# Substitutions in a minibinder for a bacterial Single Cache domain-containing protein

The target, a bacterial Single Cache domain-containing protein: MNKPLGSAHPVQSGLICCTLVAFTLLWPTTATRADEMPDYEHQSIRAIVELVNAAAAAIETQGEAVFPDFRIEGSRWFQGDRYLFVWDLEGNRQVYPPDLEHERQNLLDLQDIGGKPIGRMFVRTARDGDGQGWVHYQWNRPHDPQPVWKSTYITRATAPDGTTYLVGSGLYQPPMEKAFLVQEVRAAASLLEKQGRAAFERLRDKRDRFFFHDTYVFVTSDSGIELVNPAFPAIEGRNLWDARDMDGTYIVRNYITLAREQGSGWVHYLWPRPGMPERPARKTTYVQQVMVDGEPMIVGAGMYE

The starting minibinder, 74 residues long: SQYLLFLNVNPDDPDDTGAFFIDPDESEEDVEDEARAFLRENIPDDDYDDEEVEELFQRQFKFILKKFREVKKK

Co-folded model of the target and the binder:
Amino acid sequence: MNKPLGSAHPVQSGLICCTLVAFTLLWPTTATRADEMPDYEHQSIRAIVELVNAAAAAIETQGEAVFPDFRIEGSRWFQGDRYLFVWDLEGNRQVYPPDLEHERQNLLDLQDIGGKPIGRMFVRTARDGDGQGWVHYQWNRPHDPQPVWKSTYITRATAPDGTTYLVGSGLYQPPMEKAFLVQEVRAAASLLEKQGRAAFERLRDKRDRFFFHDTYVFVTSDSGIELVNPAFPAIEGRNLWDARDMDGTYIVRNYITLAREQGSGWVHYLWPRPGMPERPARKTTYVQQVMVDGEPMIVGAGMYE
Amino acid sequence: SQYLLFLNVNPDDPDDTGAFFIDPDESEEDVEDEARAFLRENIPDDDYDDEEVEELFQRQFKFILKKFREVKKK
């Protein structure tokens, strides 16, 4: 459905009319990227997504010829701690402005300081689904050797010659977004549906994608038993159905009931941050029902206010 | 009603916690006895003696009592 209905164009005359038809062919829009963008709360997060999508469009139009532009300090592509990187899908880095001497490396096996397999995470993000998503890891700023938490948006881009790249940019010490939680919960749900309870091993592994900063994925049985909690492993096996937070809010009962009735949704309660068990904080949690070896369970992740 | 409180259960790892439940219909004396029993049951006994368990309890009792009084006030 690439053509407006009912539009009868006058027959073009001459070379200029052919150039105008080429306009149409050179602007192949699917509104997919823009139409599917989450409602991000923070302008800094939206700015990263817009930058990466603009870079992807430039690669799709110009191919490798645009890569030198991404290295120009002070340009729209490279401003201080905000820069693009580009890899092919075999893990070979093509553009890395912070360190041109090491720009051309195969980084498929790259890990962050916490052991997260970020090279494989980047490539899988670009290969799977619609070829876009966020990766959360520890990384240093260009001028600072001390790593901090970084959230990086990745999208794939196919150059005119058919070569497919991933392009990304990230935000150091980012604000949390509901979209980050939804992405991780959906990824965990898919893993659980595919692998059943065997998936619990990955969800408990703090080096996996499902645990980053103070964010973690948890799994609860439909009856209220905590099955997976990498931040508070000692509560695994406890039945939390009757548990209330200090404001009197039922925690697990409420999100099980929501997931059962609506499939997914948001709940709010008091819960401690990882490493701070004596200080419950206000937590906003996304939960989703999932079928695990034929048994309904609830998978969720939350952020603190 | 049972109110969820996380308590440290390992003197050498403050992040090692267990789920302790507070019932506001009990007395402060009952909550104290239950907290002691909870720690004895959840601390690795082979690694810690009764004095170490009691010290861990004492470090947390003021916090436990504060939270109990908060929920009892409701």
């Amino acid at each position: 459905m690439n053509k407006p209905l009912g539009s009868a164009h006058p027959v073009q005359s001459g070379l200029i009319c052919c150039t105008l038809v080429a306009f149409t062919l050179l602007w192949p829009t699917t509104a997919t990227r823009a139409d599917e963008m989450p409602d991000y709360e923070h302008q800094s997060i939206r700015a990263i997504v817009e930058l990466v999508n603009a870079a992807a469009a430039a690669i799709e139009t110009q191919g490798e010829a645009v890569f030198p532009d991404f290295r120009i300090e002070g340009s729209r592509w490279f401003q201080g701690d905000r820069y693009l990187f580009v890899w092919d899908l075999e893990g070979n880095r093509q553009v890395y402005p912070p360190d041109l001497e090491h720009e051309r490396q195969n980084l498929l096996d790259l890990q962050d300081i916490g052991g997260k397999p970020i090279g494989r995470m980047f490539v899988r993000t670009a290969r799977d689904g619609d070829g876009q998503g966020w990766v959360h890891y520890q990384w240093n700023r260009p001028h600072d050797p001390q790593p901090v938490w970084k959230s990086t948006y990745i999208t794939r881009a196919t150059a005119p010659d058919g070569t497919t790249y991933l392009v990304g940019s990230g935000l150091y010490q980012p604000p949390m977004e509901k979209a980050f939680l939804v992405q991780e919960v959906r990824a965990a749900a898919s893993l659980l549906e595919k692998q059943g309870r065997a998936a619990f091993e990955r969800l408990r592994d703090k080096r996996d994608r499902f645990f980053f900063h103070d964010t973690y994925v948890f799994v609860t049985s439909d009856s209220g038993i905590e099955l997976v909690n990498p931040a508070f492993p000692a509560i695994e096996g406890r039945n939390l159905w009757d548990a209330r937070d200090m404001d009197g809010t039922y925690i697990v009962r409420n999100y099980i009931t929501l997931a059962r009735e609506q499939g997914s949704g948001w709940v709010h309660y008091l819960w401690p941050r990882p490493g701070m068990p004596e200080r419950p904080a206000r937590k906003t949690t996304y939960v989703q029902q999932v079928m695990v070896d034929g048994e309904p369970m609830i998978v969720g992740a939350g952020m603190y206010e | 009603s049972q109110y969820l409180l996380f308590l440290n259960v390992n003197p050498d790892d403050p992040d090692d916690t267990g789920a302790f439940f507070i019932d506001p219909d009990e007395s402060e004396e009952d909550v104290e006895d239950e907290a002691r029993a909870f720690l004895r049951e959840n601390i690795p006994d082979d690694d810690y003696d009764d004095e170490e368990v009691e010290e861990l309890f004492q470090r947390q009792f003021k916090f436990i009592l504060k939270k109990f009084r908060e929920v009892k006030k409701k």

The site lies mostly in loops, between target Ala231 and Glu278. It offers nonpolar side chains, including Phe232, Ile235, Met246, Trp271 and several prolines, among charged ones such as Arg238, Arg244 and Glu278. The binder meets it with two strands, its second helix and some loop residues.

All structures and binding effects described here are computed, not measured in a laboratory. Each design is built on, and compared with, the working design, meaning the best one up to that point. Substitutions are always in the binder.

## Phe21 to Leu

Phe21, in the second strand, rests against target Arg238 and Ala243. What happens when it becomes Leu?

Prediction: The calculation favors the substitution, and it enters the working design. Leu21 keeps some contact with target Ala243 but draws back from Arg238. This spot may accommodate a smaller nonpolar side chain more easily than a rigid ring.

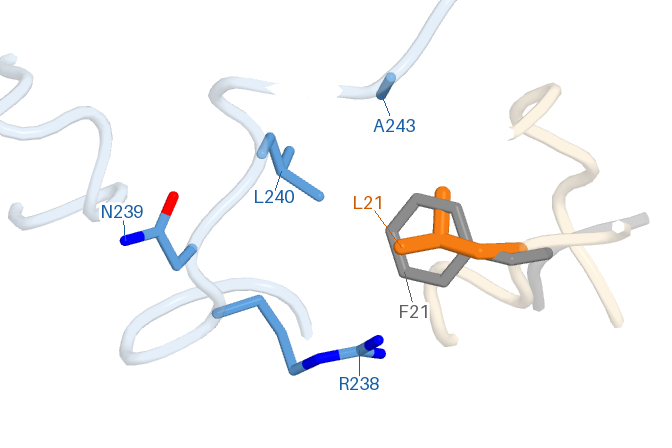
Phe21 to Leu, with the old side chain in gray, the new one in orange, and target Arg238, Asn239, Leu240 and Ala243 in blue. Each close-up shows one of several predicted models, with close polar atoms joined by dashes; the description keeps to bonds found in a majority of the models.

## Leu7 to Val

Leu7, in the first strand, has no consistent contact with the target. Does changing it to Val matter?

Prediction: Predicted binding is stronger, so Val7 is kept. It makes no consistent contact either, and binder Tyr3 loses one with target Gly248. Valine generally suits strands, but the contacts do not explain the gain.

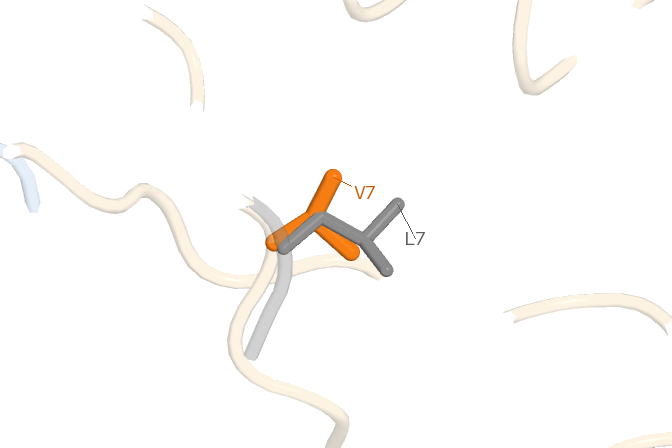
Leu7 to Val, with no target residue near enough to show.

## Leu4 to Val, Phe6 to Leu and Leu21 to Lys

In the first strand, Leu4 pairs its backbone with target Arg244 and leans on Trp271, while Phe6 nestles among target Phe232, Ile235, Trp271, Pro272 and Pro277. Leu21 now only grazes target Arg238 and Ala243. How does a design with Val4, Leu6 and Lys21 fare?

Prediction: It is strongly disfavored and is set aside. The calculation cannot place the binder reliably. Smaller side chains at positions 4 and 6 may leave the nonpolar surface poorly covered, and Lys21 may repel target Arg238, but these effects cannot be separated.

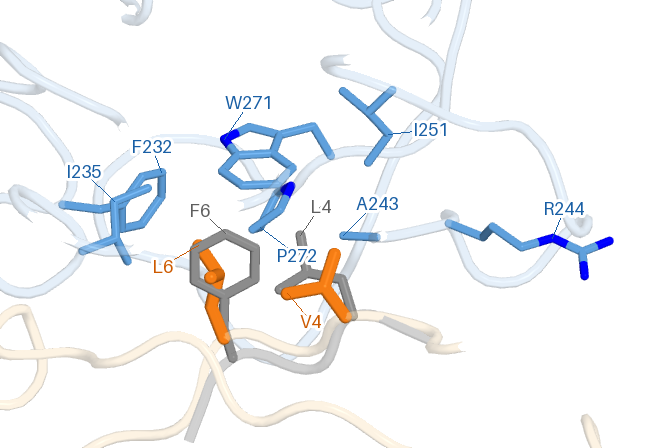
Phe6 to Leu and Leu4 to Val, with target residues including Phe232, Ile235, Arg244 and Trp271.

## Ile64 to Leu

Ile64 sits in the second helix without any lasting target contact. What does its isomer, Leu, do there?

Prediction: Predicted binding is much weaker, and Ile64 stays. Leu64 reaches target Glu278 and binder Thr17 gains contact with target Phe232, which hardly accounts for the loss. The different branching may disturb the binder's own packing.

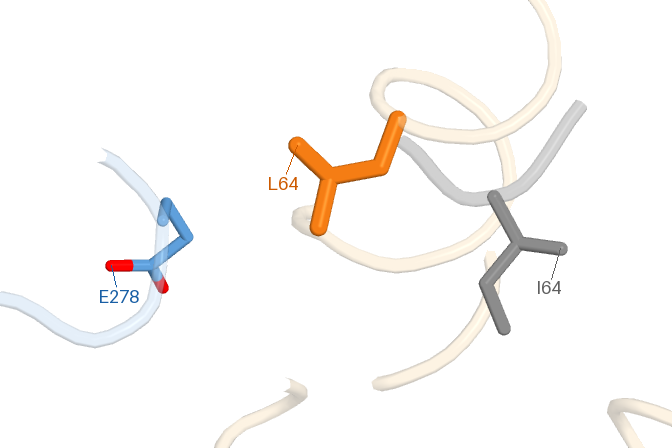
Ile64 to Leu, beside target Glu278.

## Phe6 to Val, Pro14 to Ile and Asp15 to Tyr

Phe6 occupies the nonpolar patch around target Phe232 and Trp271. In the binder loop that follows, Pro14 brushes target Pro277 and Asp15 lies against target Gly275. What comes of Val6, Ile14 and Tyr15 together?

Prediction: The calculation heavily disfavors this design, which is dropped. No dependable binding arrangement emerges. Losing the aromatic ring is a plausible cause, as is loosening the loop by removing proline, but no single substitution can be blamed.

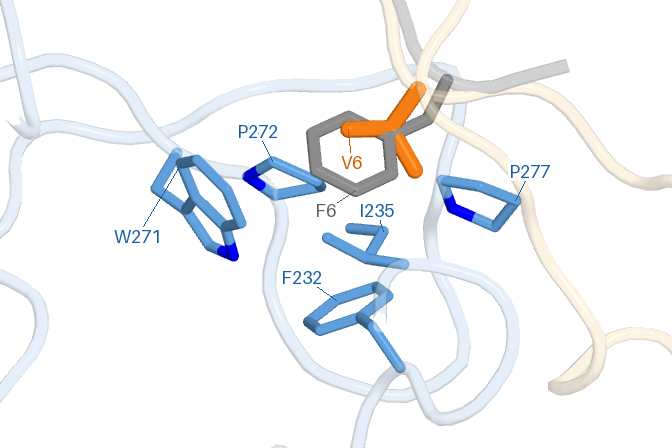
Phe6 to Val, among target Phe232, Ile235, Trp271, Pro272 and Pro277.

## Lys67 to Arg

In the working design, Lys67 of the second helix has no regular contact with the target. What if it becomes Arg?

Prediction: Predicted binding is about the same, so Lys67 remains. Arg67 lies against target Met246, but with the charge conserved, this extra contact seems to add little.

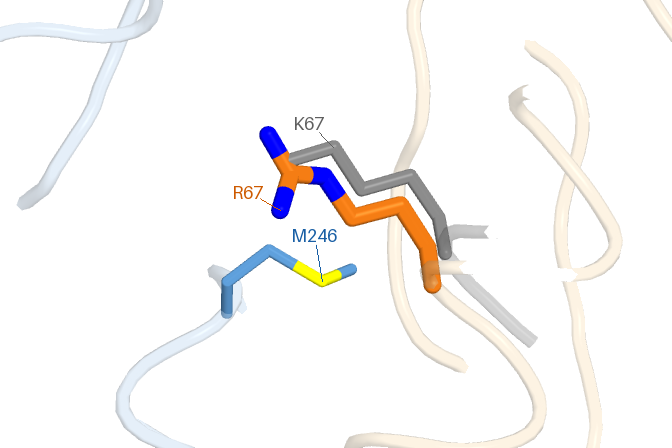
Lys67 to Arg, next to target Met246.

## Ser1 to Gln, Gln2 to Phe and Leu4 to Ala

Ser1 lightly touches target Arg244, with which Gln2 and Leu4 both form backbone hydrogen bonds. Leu4 also meets target Trp271. How do Gln1, Phe2 and Ala4 compare?

Prediction: Far weaker predicted binding rules this design out. The binder's position on the target becomes uncertain. Backbone pairing is possible in principle with the new residues, so it may need side-chain support that the short Ala4 cannot give. The other two substitutions could also contribute.

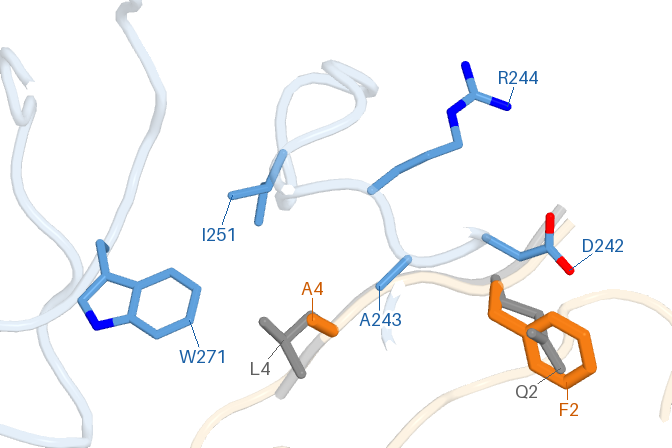
Leu4 to Ala and Gln2 to Phe, with target Asp242, Ala243, Arg244, Ile251 and Trp271.

## Glu26 to Leu, Glu28 to Asp and Gln60 to Leu

Glu26, in a loop, and Glu28, in the first helix, have no persistent target contacts. Gln60, in the second helix, just reaches target Glu278. What is the effect of Leu26, Asp28 and Leu60?

Prediction: The set is favored, and all three join the working design. Their own contacts hardly change. Elsewhere, binder Asn8 gains a backbone hydrogen bond to target Glu278, binder Pro14 meets target Gly275, and binder Asp15 forms a salt bridge with target Lys206, while binder Ala19 leaves target Ile235. This suggests an indirect shift in how the binder sits, which cannot be credited to any one substitution.

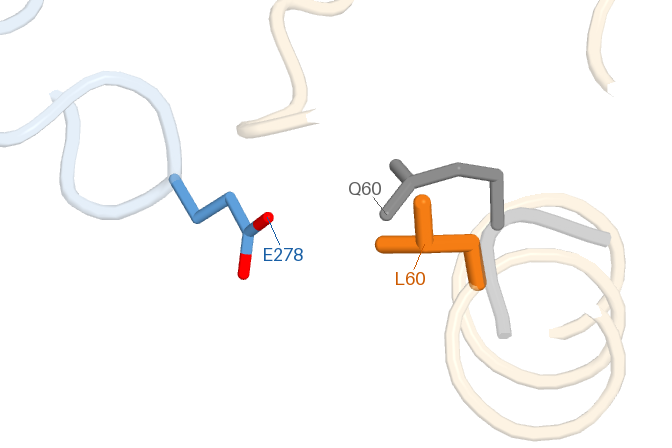
Gln60 to Leu, near target Glu278.

## Gln2 to Lys, Leu5 to Tyr and Asn8 to Asp

Along the first strand, Gln2 pairs with the backbone of target Asp242 and Arg244, Leu5 rests on target Met246, and Asn8 has its backbone hydrogen bond to target Glu278. What follows from Lys2, Tyr5 and Asp8?

Prediction: Predicted binding weakens sharply, and none is kept. The backbone bonds survive and binder Leu21 gains contact with target Ala243, but target Met246 is only skimmed by Tyr5 and loses its contact with binder Tyr3. Poorer cover of that methionine may be responsible, or repulsion between Asp8 and target Glu278.

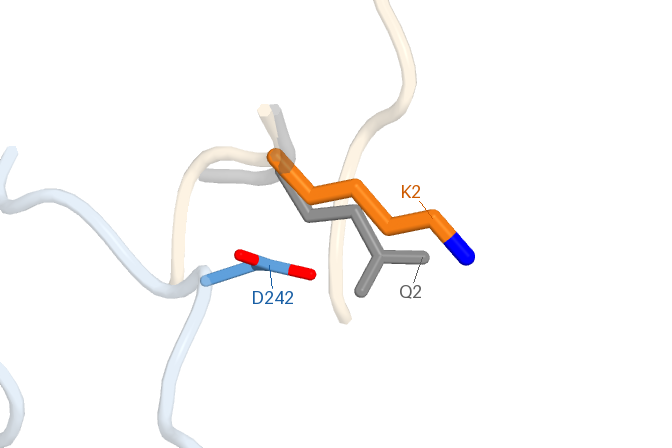
Gln2 to Lys, alongside target Asp242.

## Asn8 to Gln, Val9 to Thr and Val71 to Arg

Asn8 hydrogen-bonds to target Glu278, Val9 in the adjoining loop has no stable target contact, and Val71 in the second helix grazes target Met246. What about Gln8, Thr9 and Arg71?

Prediction: This design is disfavored by a wide margin and is discarded. Arg71 settles against target Met246 and some contacts appear elsewhere, but Gln8 loses the hydrogen bond, and binder Pro14 and Asp15 lose target Gly275 and Lys206. The loop may be displaced, though which substitution would move it is unclear.

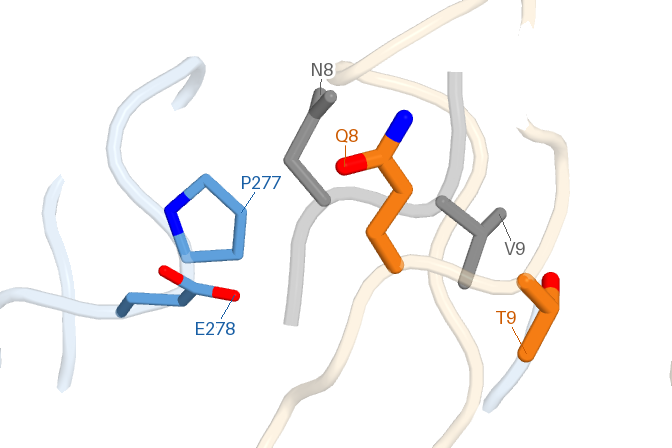
Asn8 to Gln and Val9 to Thr, by target Pro277 and Glu278.

## Thr17 to Asp, Leu21 to Gln and Leu60 to Met

Thr17, in the second strand, sits against target Phe232 and Pro277. Leu21 brushes target Arg238 and Ala243, and Leu60 brushes target Glu278. How does the calculation treat Asp17, Gln21 and Met60?

Prediction: It disfavors them, leaving the working design unchanged. Gln21 gains a hydrogen bond to target Arg238, Met60 has no regular contact, and the salt bridge from binder Asp15 to target Lys206 disappears. Asp17 keeps the same nonpolar neighbors, where the cost of shielding a charge from water may be part of the loss.

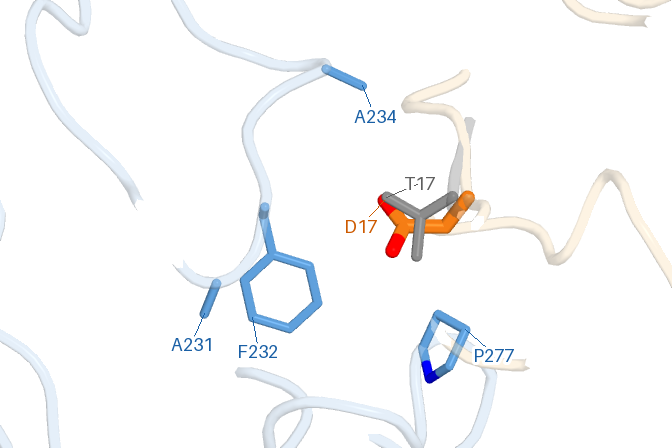
Thr17 to Asp, with target Ala231, Phe232, Ala234 and Pro277.

## Val7 to Leu

Val7 now makes glancing contact with target Pro277 and Glu278. What happens if the original Leu returns?

Prediction: There is no clear change in predicted binding, and Val7 is retained. Leu7 touches the same residues just as lightly. The earlier advantage of valine apparently depends on the rest of the sequence.

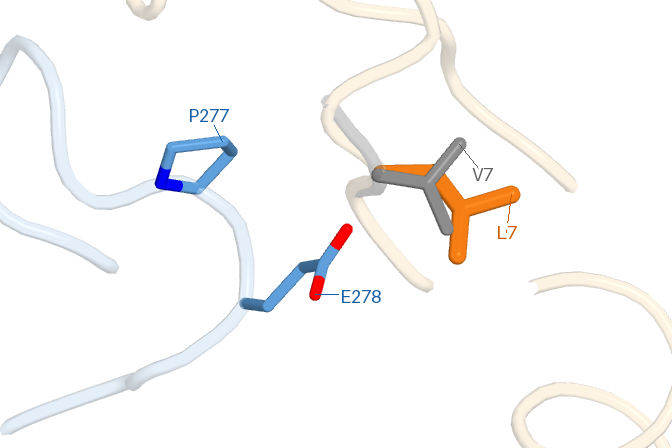
Val7 to Leu, near target Pro277 and Glu278.

## Phe6 to Asn

Phe6 contacts target Phe232, Ile235, Trp271, Pro272 and Pro277. What does Asn do in its place?

Prediction: Predicted binding is far weaker, so Phe6 stays. Asn6 keeps the prolines but loses target Phe232, Ile235 and Trp271, and new contacts from binder Asn8 and Val71 do not compensate. A small polar amide probably cannot cover this hydrophobic patch as a phenyl ring does.

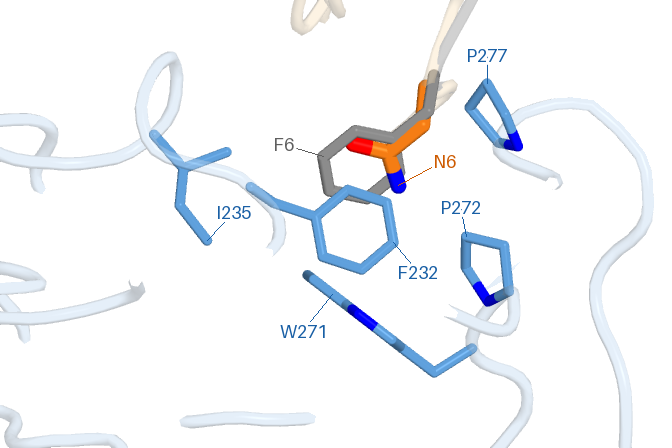
Phe6 to Asn, among target Phe232, Ile235, Trp271, Pro272 and Pro277.

## Leu4 to Asp

Leu4 combines backbone pairing to target Arg244 with side-chain contact to Trp271. How does the design respond to Asp here?

Prediction: The substitution is strongly disfavored and is not adopted. With no reliable placement of the binder, there are no new contacts to read. A carboxylate is likely a poor partner for the nonpolar surface of target Trp271, and aspartate also tends to destabilize strands.

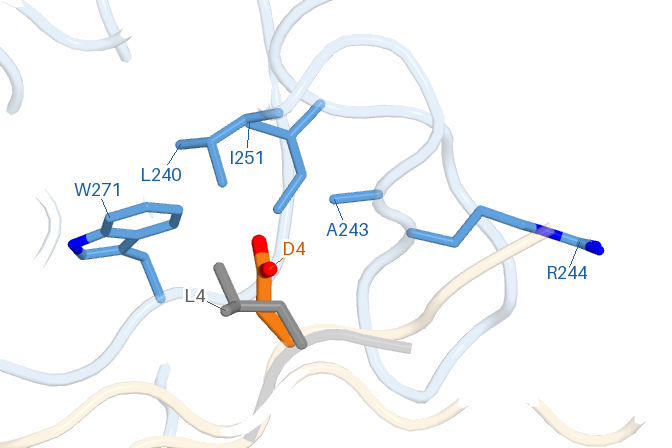
Leu4 to Asp, with target Leu240, Ala243, Arg244, Ile251 and Trp271.

## Ala19 to Phe

Ala19, in the second strand, uses its backbone to hydrogen-bond with target Arg238. What results from Phe at this position?

Prediction: Binding is predicted to be weaker, and Ala19 remains. The ring lies against target Ala234, Ile235 and Arg238, but the hydrogen bond is gone. Its bulk may keep the arginine from the binder's backbone, at a cost the added packing does not repay.

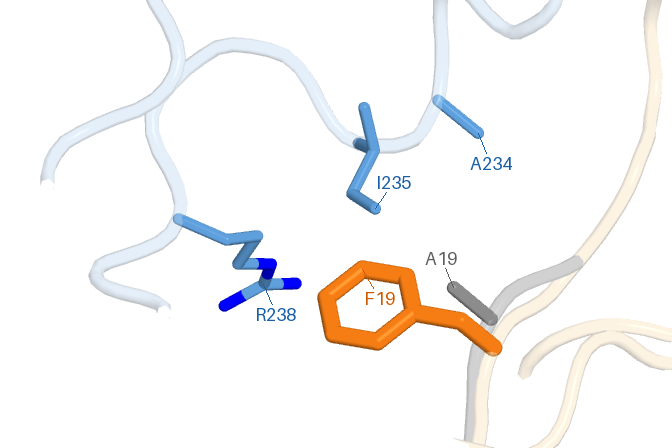
Ala19 to Phe, beside target Ala234, Ile235 and Arg238.

## Asp15 to Tyr

Asp15, in the loop between the strands, forms a salt bridge with target Lys206. What does Tyr do as the only substitution?

Prediction: The calculation favors it, and Tyr15 is carried forward. It gives up the salt bridge and lies against target Pro274 and Gly275. Aromatic rings fit well on proline and the open backbone of glycine, which may be worth more than an exposed charge pair. The earlier loss with Tyr15 therefore probably stems from Val6, Ile14 or both.

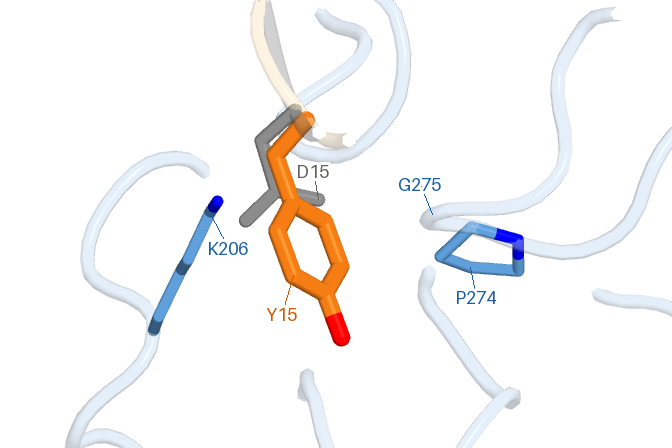
Asp15 to Tyr, with target Lys206, Pro274 and Gly275.

## Phe6 to Trp

Phe6 still sits among target Phe232, Ile235, Trp271, Pro272 and Pro277. How does the larger ring system of Trp compare?

Prediction: Predicted binding is weaker, though the drop is smaller than with Asn, and Phe6 is kept. Trp6 touches the same residues, but binder Leu5 loses target Met246, and target Glu278 loses its hydrogen bond with binder Asn8 and its salt bridge with binder Arg59. Despite a few new contacts elsewhere, the extra bulk seems to push neighboring interactions out of place.

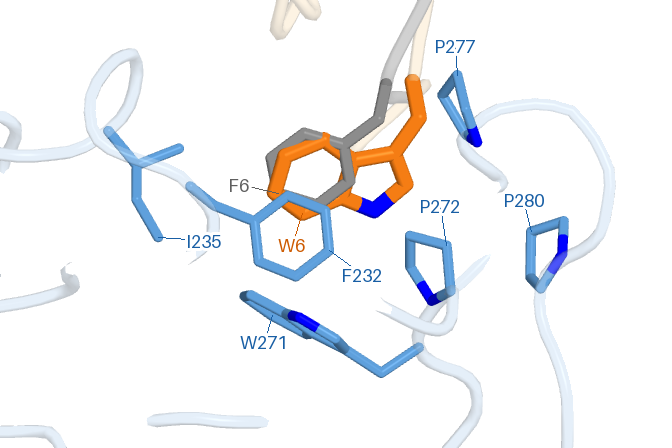
Phe6 to Trp, among target Phe232, Ile235, Trp271, Pro272, Pro277 and Pro280.

## What does this target want from a binder?

The best design overall: SQYLLFVNVNPDDPYDTGAFLIDPDLSDEDVEDEARAFLRENIPDDDYDDEEVEELFQRLFKFILKKFREVKKK

It carries Phe21 to Leu, Leu7 to Val, Glu26 to Leu, Glu28 to Asp, Gln60 to Leu and Asp15 to Tyr. Its predicted binding is much stronger than that of the starting design, and its interface is modelled with confidence.

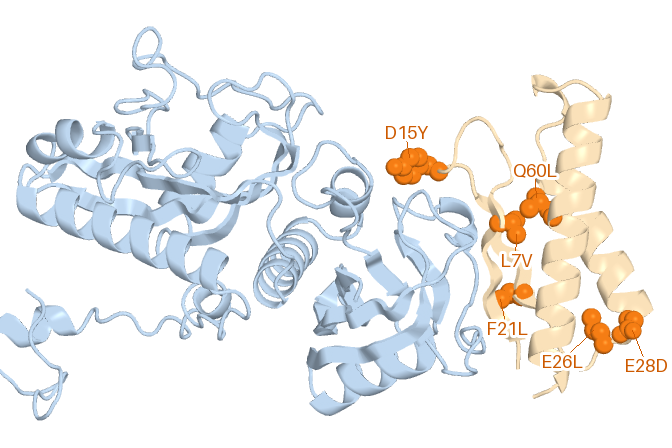
The whole final complex, with the target in pale blue, the binder in pale orange and the side chains that differ from the start as orange spheres.

The predictions favor a first strand that pairs with the backbone of target Asp242 and Arg244 and presents well-fitted nonpolar side chains. Binder Phe6 is the clearest case, preferred over both Asn and Trp in the patch around target Phe232 and Trp271. Binder Leu4 also rests on that tryptophan, and every design replacing it is strongly disfavored, although only Asp is tested alone.

Around this core, the calculation prefers binder Tyr15 against target Pro274 and Gly275, a small Ala19 whose backbone can bond to target Arg238, and Leu over Phe at position 21. Less directly, it supports keeping binder Tyr3 and Leu5 on target Met246, an uncharged residue at position 17, and the bonds from binder Asn8 and Arg59 to target Glu278.

The predictions argue against small polar or charged residues at binder positions 4 and 6, extra bulk at 6 and 19, and even the mild Ile64 to Leu. Added contacts alone are a poor guide, since several disfavored designs gain them too.